A binder for this site on a GLPGLI family protein faced two chemical demands at once. It had to cover aromatic and aliphatic side chains, which favor burial away from water, while accommodating nearby charged groups, which are costly to bury without a partner.

The target sequence was: MKKQIPFLLFLVFIQFQSLQAQQETAQQVLEKAIAYHDPNGNWGGLKTTFKVTMTTPERPERVSTIQVDFPKQVFNLTVKQAENTSHFKITNDGCDITLNGSAEFSEEDKEKMRLTCERGNFMKDYYTYLYGLPMKLNDPGTQLNPKVQKKTFKGKEYLVLNVTYDAEVGTDEWYFYFDPSTYAMEVYQFYHDESKNDGEYILLEGIEEINGIKMPKTRAWYVNKDNKYLGTDTLDKI

The starting binder was a nanobody with the sequence: QVQLQESGGGLVQPGGSLRLSCAASGTSFGIFDMGWYRQAPGKERELVASIYLMGLAEYAESVEGRFTISRDNVKNTLYLQMNSLKPEDTAMYYCRDESSYSWGQGTQVTVSS

Modelled complex:
């Protein structure tokens, strides 16, 4: 009598493989990445203080203390560099700036250190965007390519999301790299013109947990064309 | 000490284009902010454009849509592409490293018929 065991095992194996063949959408990958980084949804109501130390081998470090209160729409930035401490307070009602504790500073110091509300607002937008990724990828005006890419980068395989923004925001092409098992965000990469390999990539390592949010601890910047190291931002909770 | 050298200025007709360059010597731009400023005769120096990490850029309203700031960290060079030039764009143009607060020497741009 013929044995039928191989045929039955083959049918079961086919059923398992067809269930595992379903592809994740870009939105599903993003949702899992946000669940990894912000499992309690705390970003939108964040009230906290954190420190960012920017270092390169060739320049004095810059130490920034960032305080956000998103429910009250308050942003405070204190920047220590060399002998100077500047402070920017941004609210819905305007902007207040001090240099070394004084709201009165010379035109030379204003130009030298760009002590303007325009710069304060730019830095607010910069820090709240950069440190709010990947949660900020759900913001209005974000264009998420529905196709998930799989790329090997620096010897590791990633799930990669392609993101663009409304033209008035910017024209750069963005790629966000996620660990395929944990959905941790590990690389940002952008191109000014992808055909020229313009732009930079940022390696994200370590975790600082701030208000239950898993934020990358270090952000190391490199040039796309030749992998030139540019510098590192280091995040510390206070 | 960071040293910055601007080039690419000159005389151009209205509606023309120029590309300014700013080269750093002795160090790299790294991840620091950079800016282009200008000073017209008898006027205060004003910000024209700034570039931040991730290629984020801001422009003065008077140049938005006509000027583009960019940088090449391989060449250690900041650029300002100036299109559709107008007589009111006539100025000395300076680049600046916002981390060291260093200025370049300036390059003259003159737009006249």
């Amino acid at each position: 009598m013929k044995k039928q065991i191989p045929f039955l095992l083959f049918l079961v194996f086919i059923q398992f493989q067809s269930l595992q063949a379903q592809q994740e959408t870009a939105q599903q990958v993003l949702e899992k990445a946000i669940a990894y980084h912000d499992p309690n949804g705390n970003w939108g109501g964040l009230k906290t203080t954190f420190k960012v130390t920017m270092t390169t081998p060739e320049r004095p470090e810059r130490v920034s203390t960032i305080q956000v209160d998103f429910p009250k729409q308050v942003f405070n930035l204190t920047v220590k560099q060399a002998e100077n401490t500047s402070h920017f307070k941004i609210t819905n009602d305007g902007c207040d700036i001090t240099l070394n504790g004084s709201a009165e500073f010379s035109e030379e110091d204003k130009e030298k250190m760009r002590l303007t509300c325009e710069r304060g607002n730019f830095m607010k937008d910069y820090y709240t965007y950069l440190y709010g990724l990947p949660m900020k990828l759900n913001d209005p005006g974000t264009q998420l390519n529905p196709k998930v890419q799989k790329k090997t980068f620096k010897g590791k395989e990633y799930l990669v999301l392609n993101v663009t923004y409304d033209a008035e925001v910017g024209t750069d092409e963005w790629y966000f790299y996620f660990d395929p098992s944990t959905y941790a965000m590990e690389v940002y990469q952008f191109y000014h013109d992808e055909s020229k390999n313009d732009g930079e990539y940022i390696l994200l390592e370590g975790i600082e947990e701030i208000n239950g949010i898993k934020m990358p601890k270090t952000r190391a910047w490199y040039v796309n064309k030749d992998n030139k190291y540019l510098g590192t931002d280091t995040l510390d909770k206070i | 000490q960071v040293q910055l050298q601007e080039s690419g200025g000159g005389l151009v007709q209205p509606g023309g284009s120029l590309r300014l360059s700013c080269a750093a010597s002795g160090t790299s731009f790294g991840i620091f902010d950079m800016g282009w400023y200008r000073q017209a005769p008898g006027k205060e120096r004003e910000l024209v454009a700034s570039i931040y990490l991730m290629g984020l850029a801001e422009y003065a309203e008077s140049v938005e849509g006509r000027f583009t700031i960019s940088r090449d960290n391989v060449k250690n060079t900041l650029y300002l592409q100036m299109n559709s030039l107008k007589p009111e764009d006539t100025a000395m143009y300076y680049c600046r490293d916002e981390s060291s607060y260093s200025w370049g020497q300036g390059t003259q741009v003159t737009v006249s018929s």

All structures and binding outcomes here were predicted from models of the complex, not measured. Residues are numbered sequentially along each chain, without an antibody numbering scheme, and mutations always refer to the binder, whose three binding loops are CDR1, CDR2 and CDR3.

## Variant 1: M54A

In CDR2, the binder's M54 lay against a hydrophobic patch formed by target L130, W174, F190 and W221. With M54A, predicted affinity increased greatly, and the variant became the best design so far.

Alanine still touched all of these except F190. Elsewhere, binder D33 gained a salt bridge to target R62, and binder Y52 gained contacts with target R62 and M123, although CDR1 lost some of its own. Methionine may have been too bulky to let neighboring residues settle against the target.

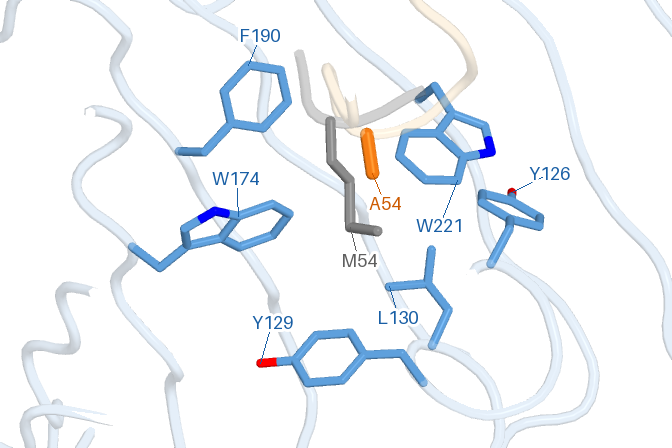
M54A near target L130, W174, F190 and W221, with the old side chain in gray, the new one in orange and target residues in blue. Each close-up shows one of several predicted models, with close polar atoms joined by dashes; the text counts only contacts that most of the models share.

## Variant 2: S50D

S50D placed a negative charge in CDR2 where serine had only grazed target R114 and R119. The variant ranked lower than the M54A design and was set aside.

Aspartate formed salt bridges with both arginines, but binder Y52 traded its hydrogen bond to target R62 for one to R119, and some CDR2 packing was lost. The new ion pairs probably did not repay this rearrangement and the cost of stripping water from a carboxylate.

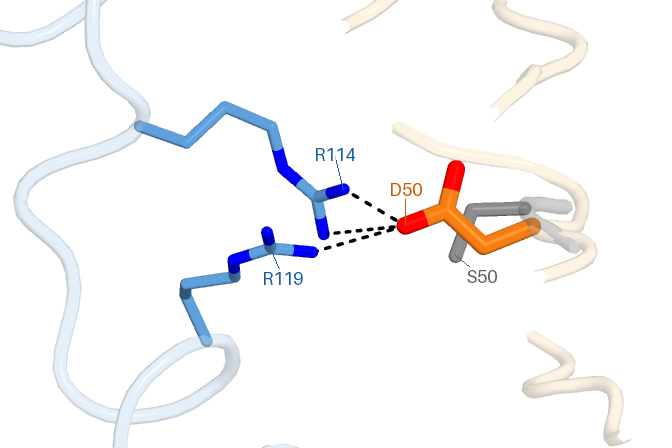
S50D beside target R114 and R119.

## Variant 3: A54E

The binder's A54, which touched target L130, W174 and W221, was next changed to glutamate. A54E was predicted to bind more weakly, so alanine stayed.

Glutamate made a hydrogen bond to target Y126, but it sat among hydrophobic side chains and near the negative charge of target D233. Charge burial and repulsion likely added to the penalty for bulk that methionine had suggested.

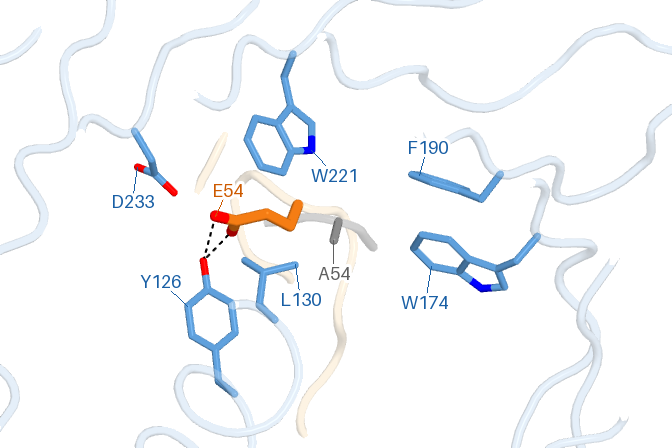
A54E among target Y126, L130, W221 and D233.

## Variant 4: F29L

F29L removed a CDR1 ring that had only brushed target E58, R59 and K228. Predicted affinity decreased, and phenylalanine was retained.

Leucine made no lasting contact with the target, and the binder's framework lost links from R71 to target E200 and from N73 to target K228. Despite its light contact, the ring may have helped to position the loop.

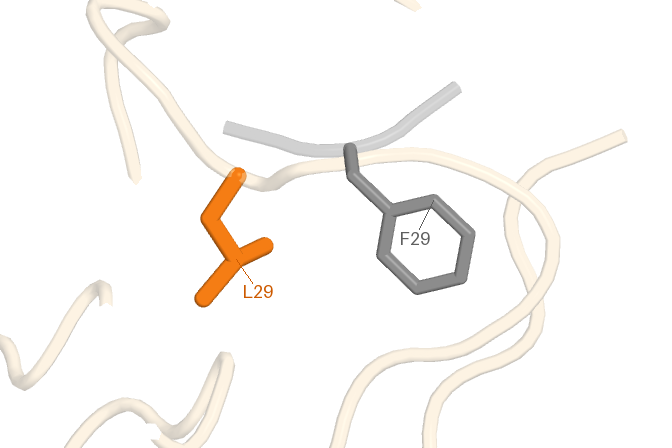
F29L, with the old binder laid onto the new pose and no target residue near enough to draw.

## Variant 5: S28F, F29Y and G55K

This variant combined S28F and F29Y in CDR1 with G55K in CDR2. The old residues had made only glancing contacts: S28 with target E58, F29 with target E58, R59 and K228, and G55 with target D172 and F190. The combination ranked far lower and was discarded.

F28 hardly engaged the target, Y29 rested on target P57 and E58, and K55 reached target Y129, Y165 and W174. Binder A54 meanwhile lost contact with target L130 and W221. Lysine may have displaced its neighbor, but the effects of the mutations could not be separated.

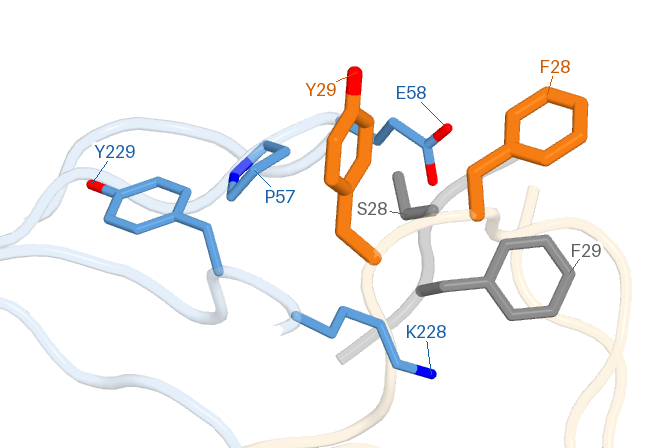
F29Y and S28F near target P57, E58, K228 and Y229, with the old binder laid onto the new pose.

## Variant 6: D97E

In CDR3, D97 formed a salt bridge with target R59, and D97E lengthened this side chain by a methylene group. The result was expected to be a weaker binder and was not kept.

The salt bridge survived, but the binder shifted on the target. Its I31 gained packing, while its D33 lost the bridge to target R62 and its L47 left target R114. Preserving the ion pair with a longer side chain apparently came at a cost elsewhere.

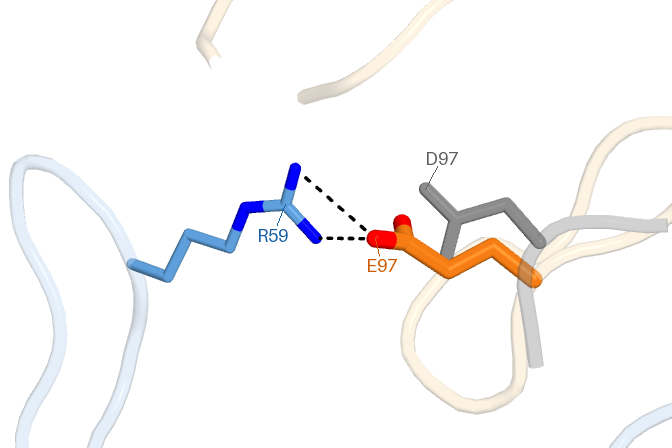
D97E beside target R59.

## Variant 7: L56F

L56F introduced an aromatic ring in CDR2, where leucine had rested on target F122 and Y126. This variant was predicted to bind more tightly, so the best design so far now carried M54A and L56F.

Phenylalanine kept those contacts and extended to target Y129 and L130, while binder E58 gained a salt bridge to target R119. The broad, flat ring probably covered this aromatic helical surface more fully than leucine could.

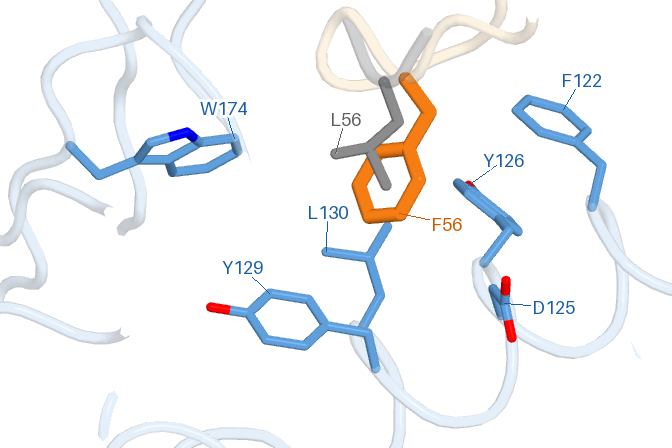
L56F near target F122, Y126, Y129 and L130.

## Variant 8: L53M, A54M and E98D

L53M, A54M and E98D were made together. Beforehand, L53 had touched target Y126 and W221, A54 had touched target W174 and W221, and E98 had lain along target R114 in a salt bridge. Predicted affinity fell sharply, and none of the mutations was carried forward.

M53 retained only target W221, the binder's M54 contacted target L130, W174, Y188 and W221, and D98 kept the salt bridge without the packing. Renewed crowding at position 54 would agree with the first variant, though the other mutations may also have contributed.

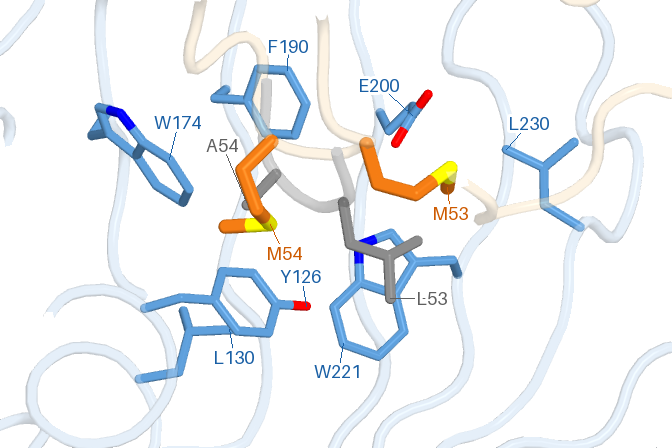
A54M and L53M among target Y126, L130, W174 and W221.

## Variant 9: F29Y

In the best design so far, F29 had come to rest against target P57, E58 and R59. F29Y alone, which added a hydroxyl to the ring, left predicted affinity essentially unchanged and was not adopted.

Tyrosine still lay on target P57 and E58, suggesting that either ring could serve. This made F29Y a less likely cause of the loss in variant 5.

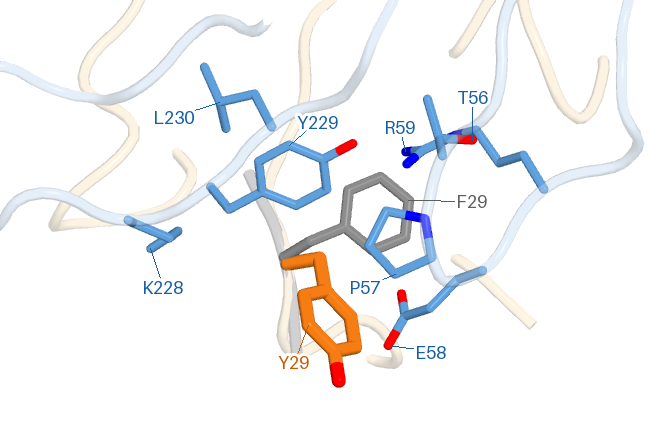
F29Y near target P57, E58, R59 and Y229.

## Variant 10: T27E, G55S and S99T

T27E, G55S and S99T altered all three loops. T27 had skimmed target E58, G55 had skimmed target F190, and S99 had lain against target R59 and hydrogen-bonded to it. The variant was predicted to bind much more weakly and was dropped.

E27 formed a salt bridge with target R59, and S55 hydrogen-bonded to target D172 while touching F190. T99 gave up target R59 and made a backbone hydrogen bond to target Q81. Competition for R59 was possible, but these mostly favorable-looking contacts did not explain so large a loss.

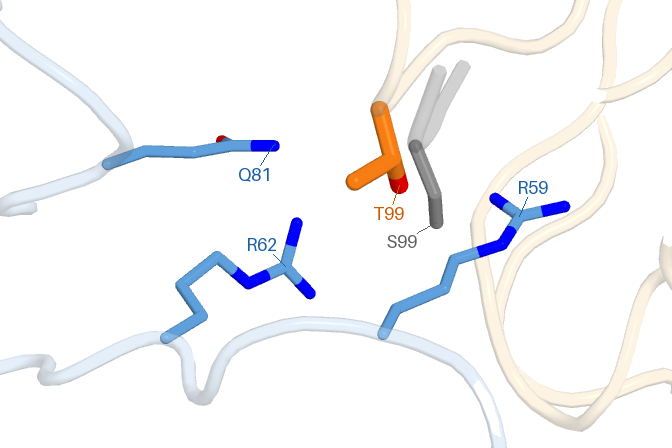
S99T near target R59, R62 and Q81.

## Variant 11: S99L

S99L put a hydrophobic side chain in place of the serine that hydrogen-bonded to target R59. The variant ranked about level with the best design so far, which kept its serine.

Leucine leaned on target M54 and R59 and made a backbone hydrogen bond to target Q81. These contacts plausibly offset the lost bond to R59, which therefore seemed replaceable.

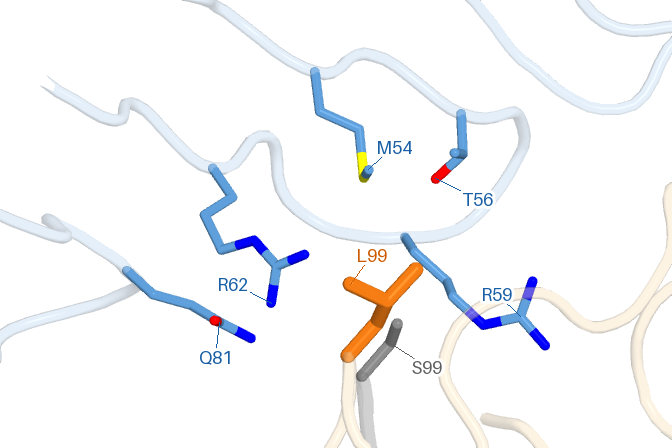
S99L near target M54, R59 and Q81.

## Variant 12: L53M

L53M was now made alone, replacing the leucine that sat against target Y126 and W221. The variant ranked lower, so leucine remained.

Methionine kept both contacts and reached target D233, but the binder's R71 and N76 lost their links to target E200 and K228, respectively. A flexible, nonpolar side chain may have shielded D233 from water without offering its charge a partner.

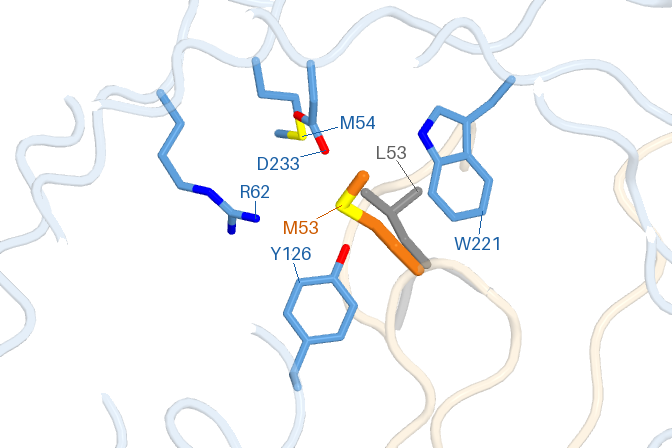
L53M near target Y126, W221 and D233.

## Variant 13: F29Y, L53R and G55E

Here F29Y was combined with L53R and G55E. F29 had contacted target P57, E58 and R59, L53 had contacted target Y126 and W221, and G55 had scarcely reached target F190. Predicted affinity increased, and all three mutations entered the best design so far.

R53 preserved the aromatic packing and added a salt bridge to target D233, supplying the charge that methionine had lacked. Y29 touched target P57, E58 and Y229. E55 lay against target F190 and H192 and hydrogen-bonded to the histidine, despite the like charge of target E200 nearby. The salt bridge was a plausible contributor, but the gain could be assigned only to the combination.

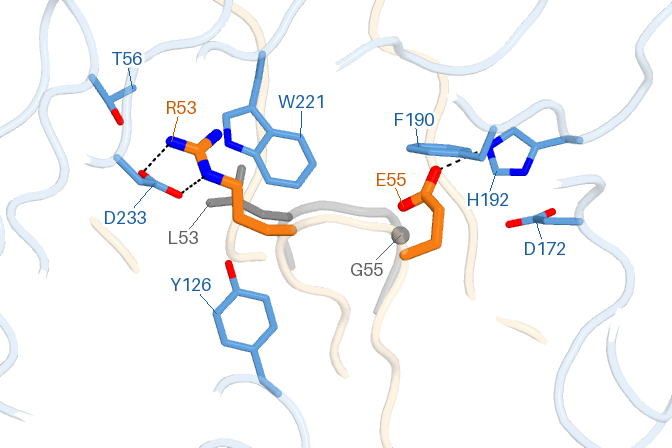
L53R and G55E among target Y126, F190, H192, W221 and D233.

## Variant 14: R53V

R53V substituted a short, branched side chain for the arginine that touched target Y126 and W221 and paired with D233. The variant was expected to be a far weaker binder, and arginine was kept.

Valine still contacted both rings, but the salt bridge was gone. Arginine thus mattered in this background, probably because it combined reach with a positive charge.

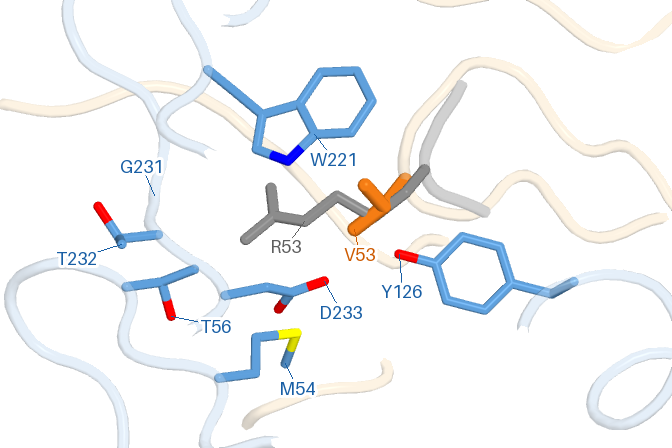
R53V near target Y126, W221 and D233.

## What the predictions favored

The best design overall was variant 13, which carried F29Y, L53R, M54A, G55E and L56F. It ranked far higher than the starting nanobody, and its interface was modeled with confidence.

Its sequence was: QVQLQESGGGLVQPGGSLRLSCAASGTSYGIFDMGWYRQAPGKERELVASIYRAEFAEYAESVEGRFTISRDNVKNTLYLQMNSLKPEDTAMYYCRDESSYSWGQGTQVTVSS

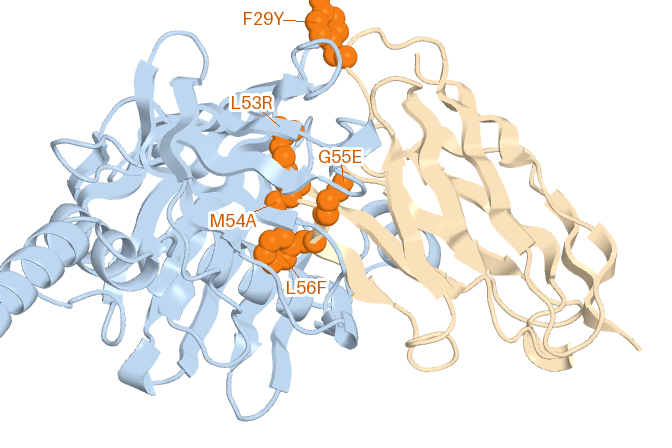
The final complex, with the target in pale blue, the binder in pale orange and side chains that differ from the start as orange spheres.

The predictions favored a CDR2 closely fitted to the target's aromatic surface. This meant a small nonpolar residue at binder position 54 against target W174 and W221, an aromatic ring at 56 against target F122, Y126 and Y129, and a long cationic side chain at 53 reaching target D233. Glutamate at binder position 55 was accommodated, though never tested alone. In CDR1, position 29 favored either phenylalanine or tyrosine, while position 99 in CDR3 accepted serine or leucine.

Around this core, the favored design matched target arginines with acidic binder residues: D33 with R62 and R119, E58 with R114 and R119, D97 with R59, and E98 with R114. An extra salt bridge was no guarantee of improvement, however. In the binder, the predictions disfavored aspartate at 50, methionine or glutamate at 54, methionine or valine at 53, leucine at 29 and a longer acid at 97.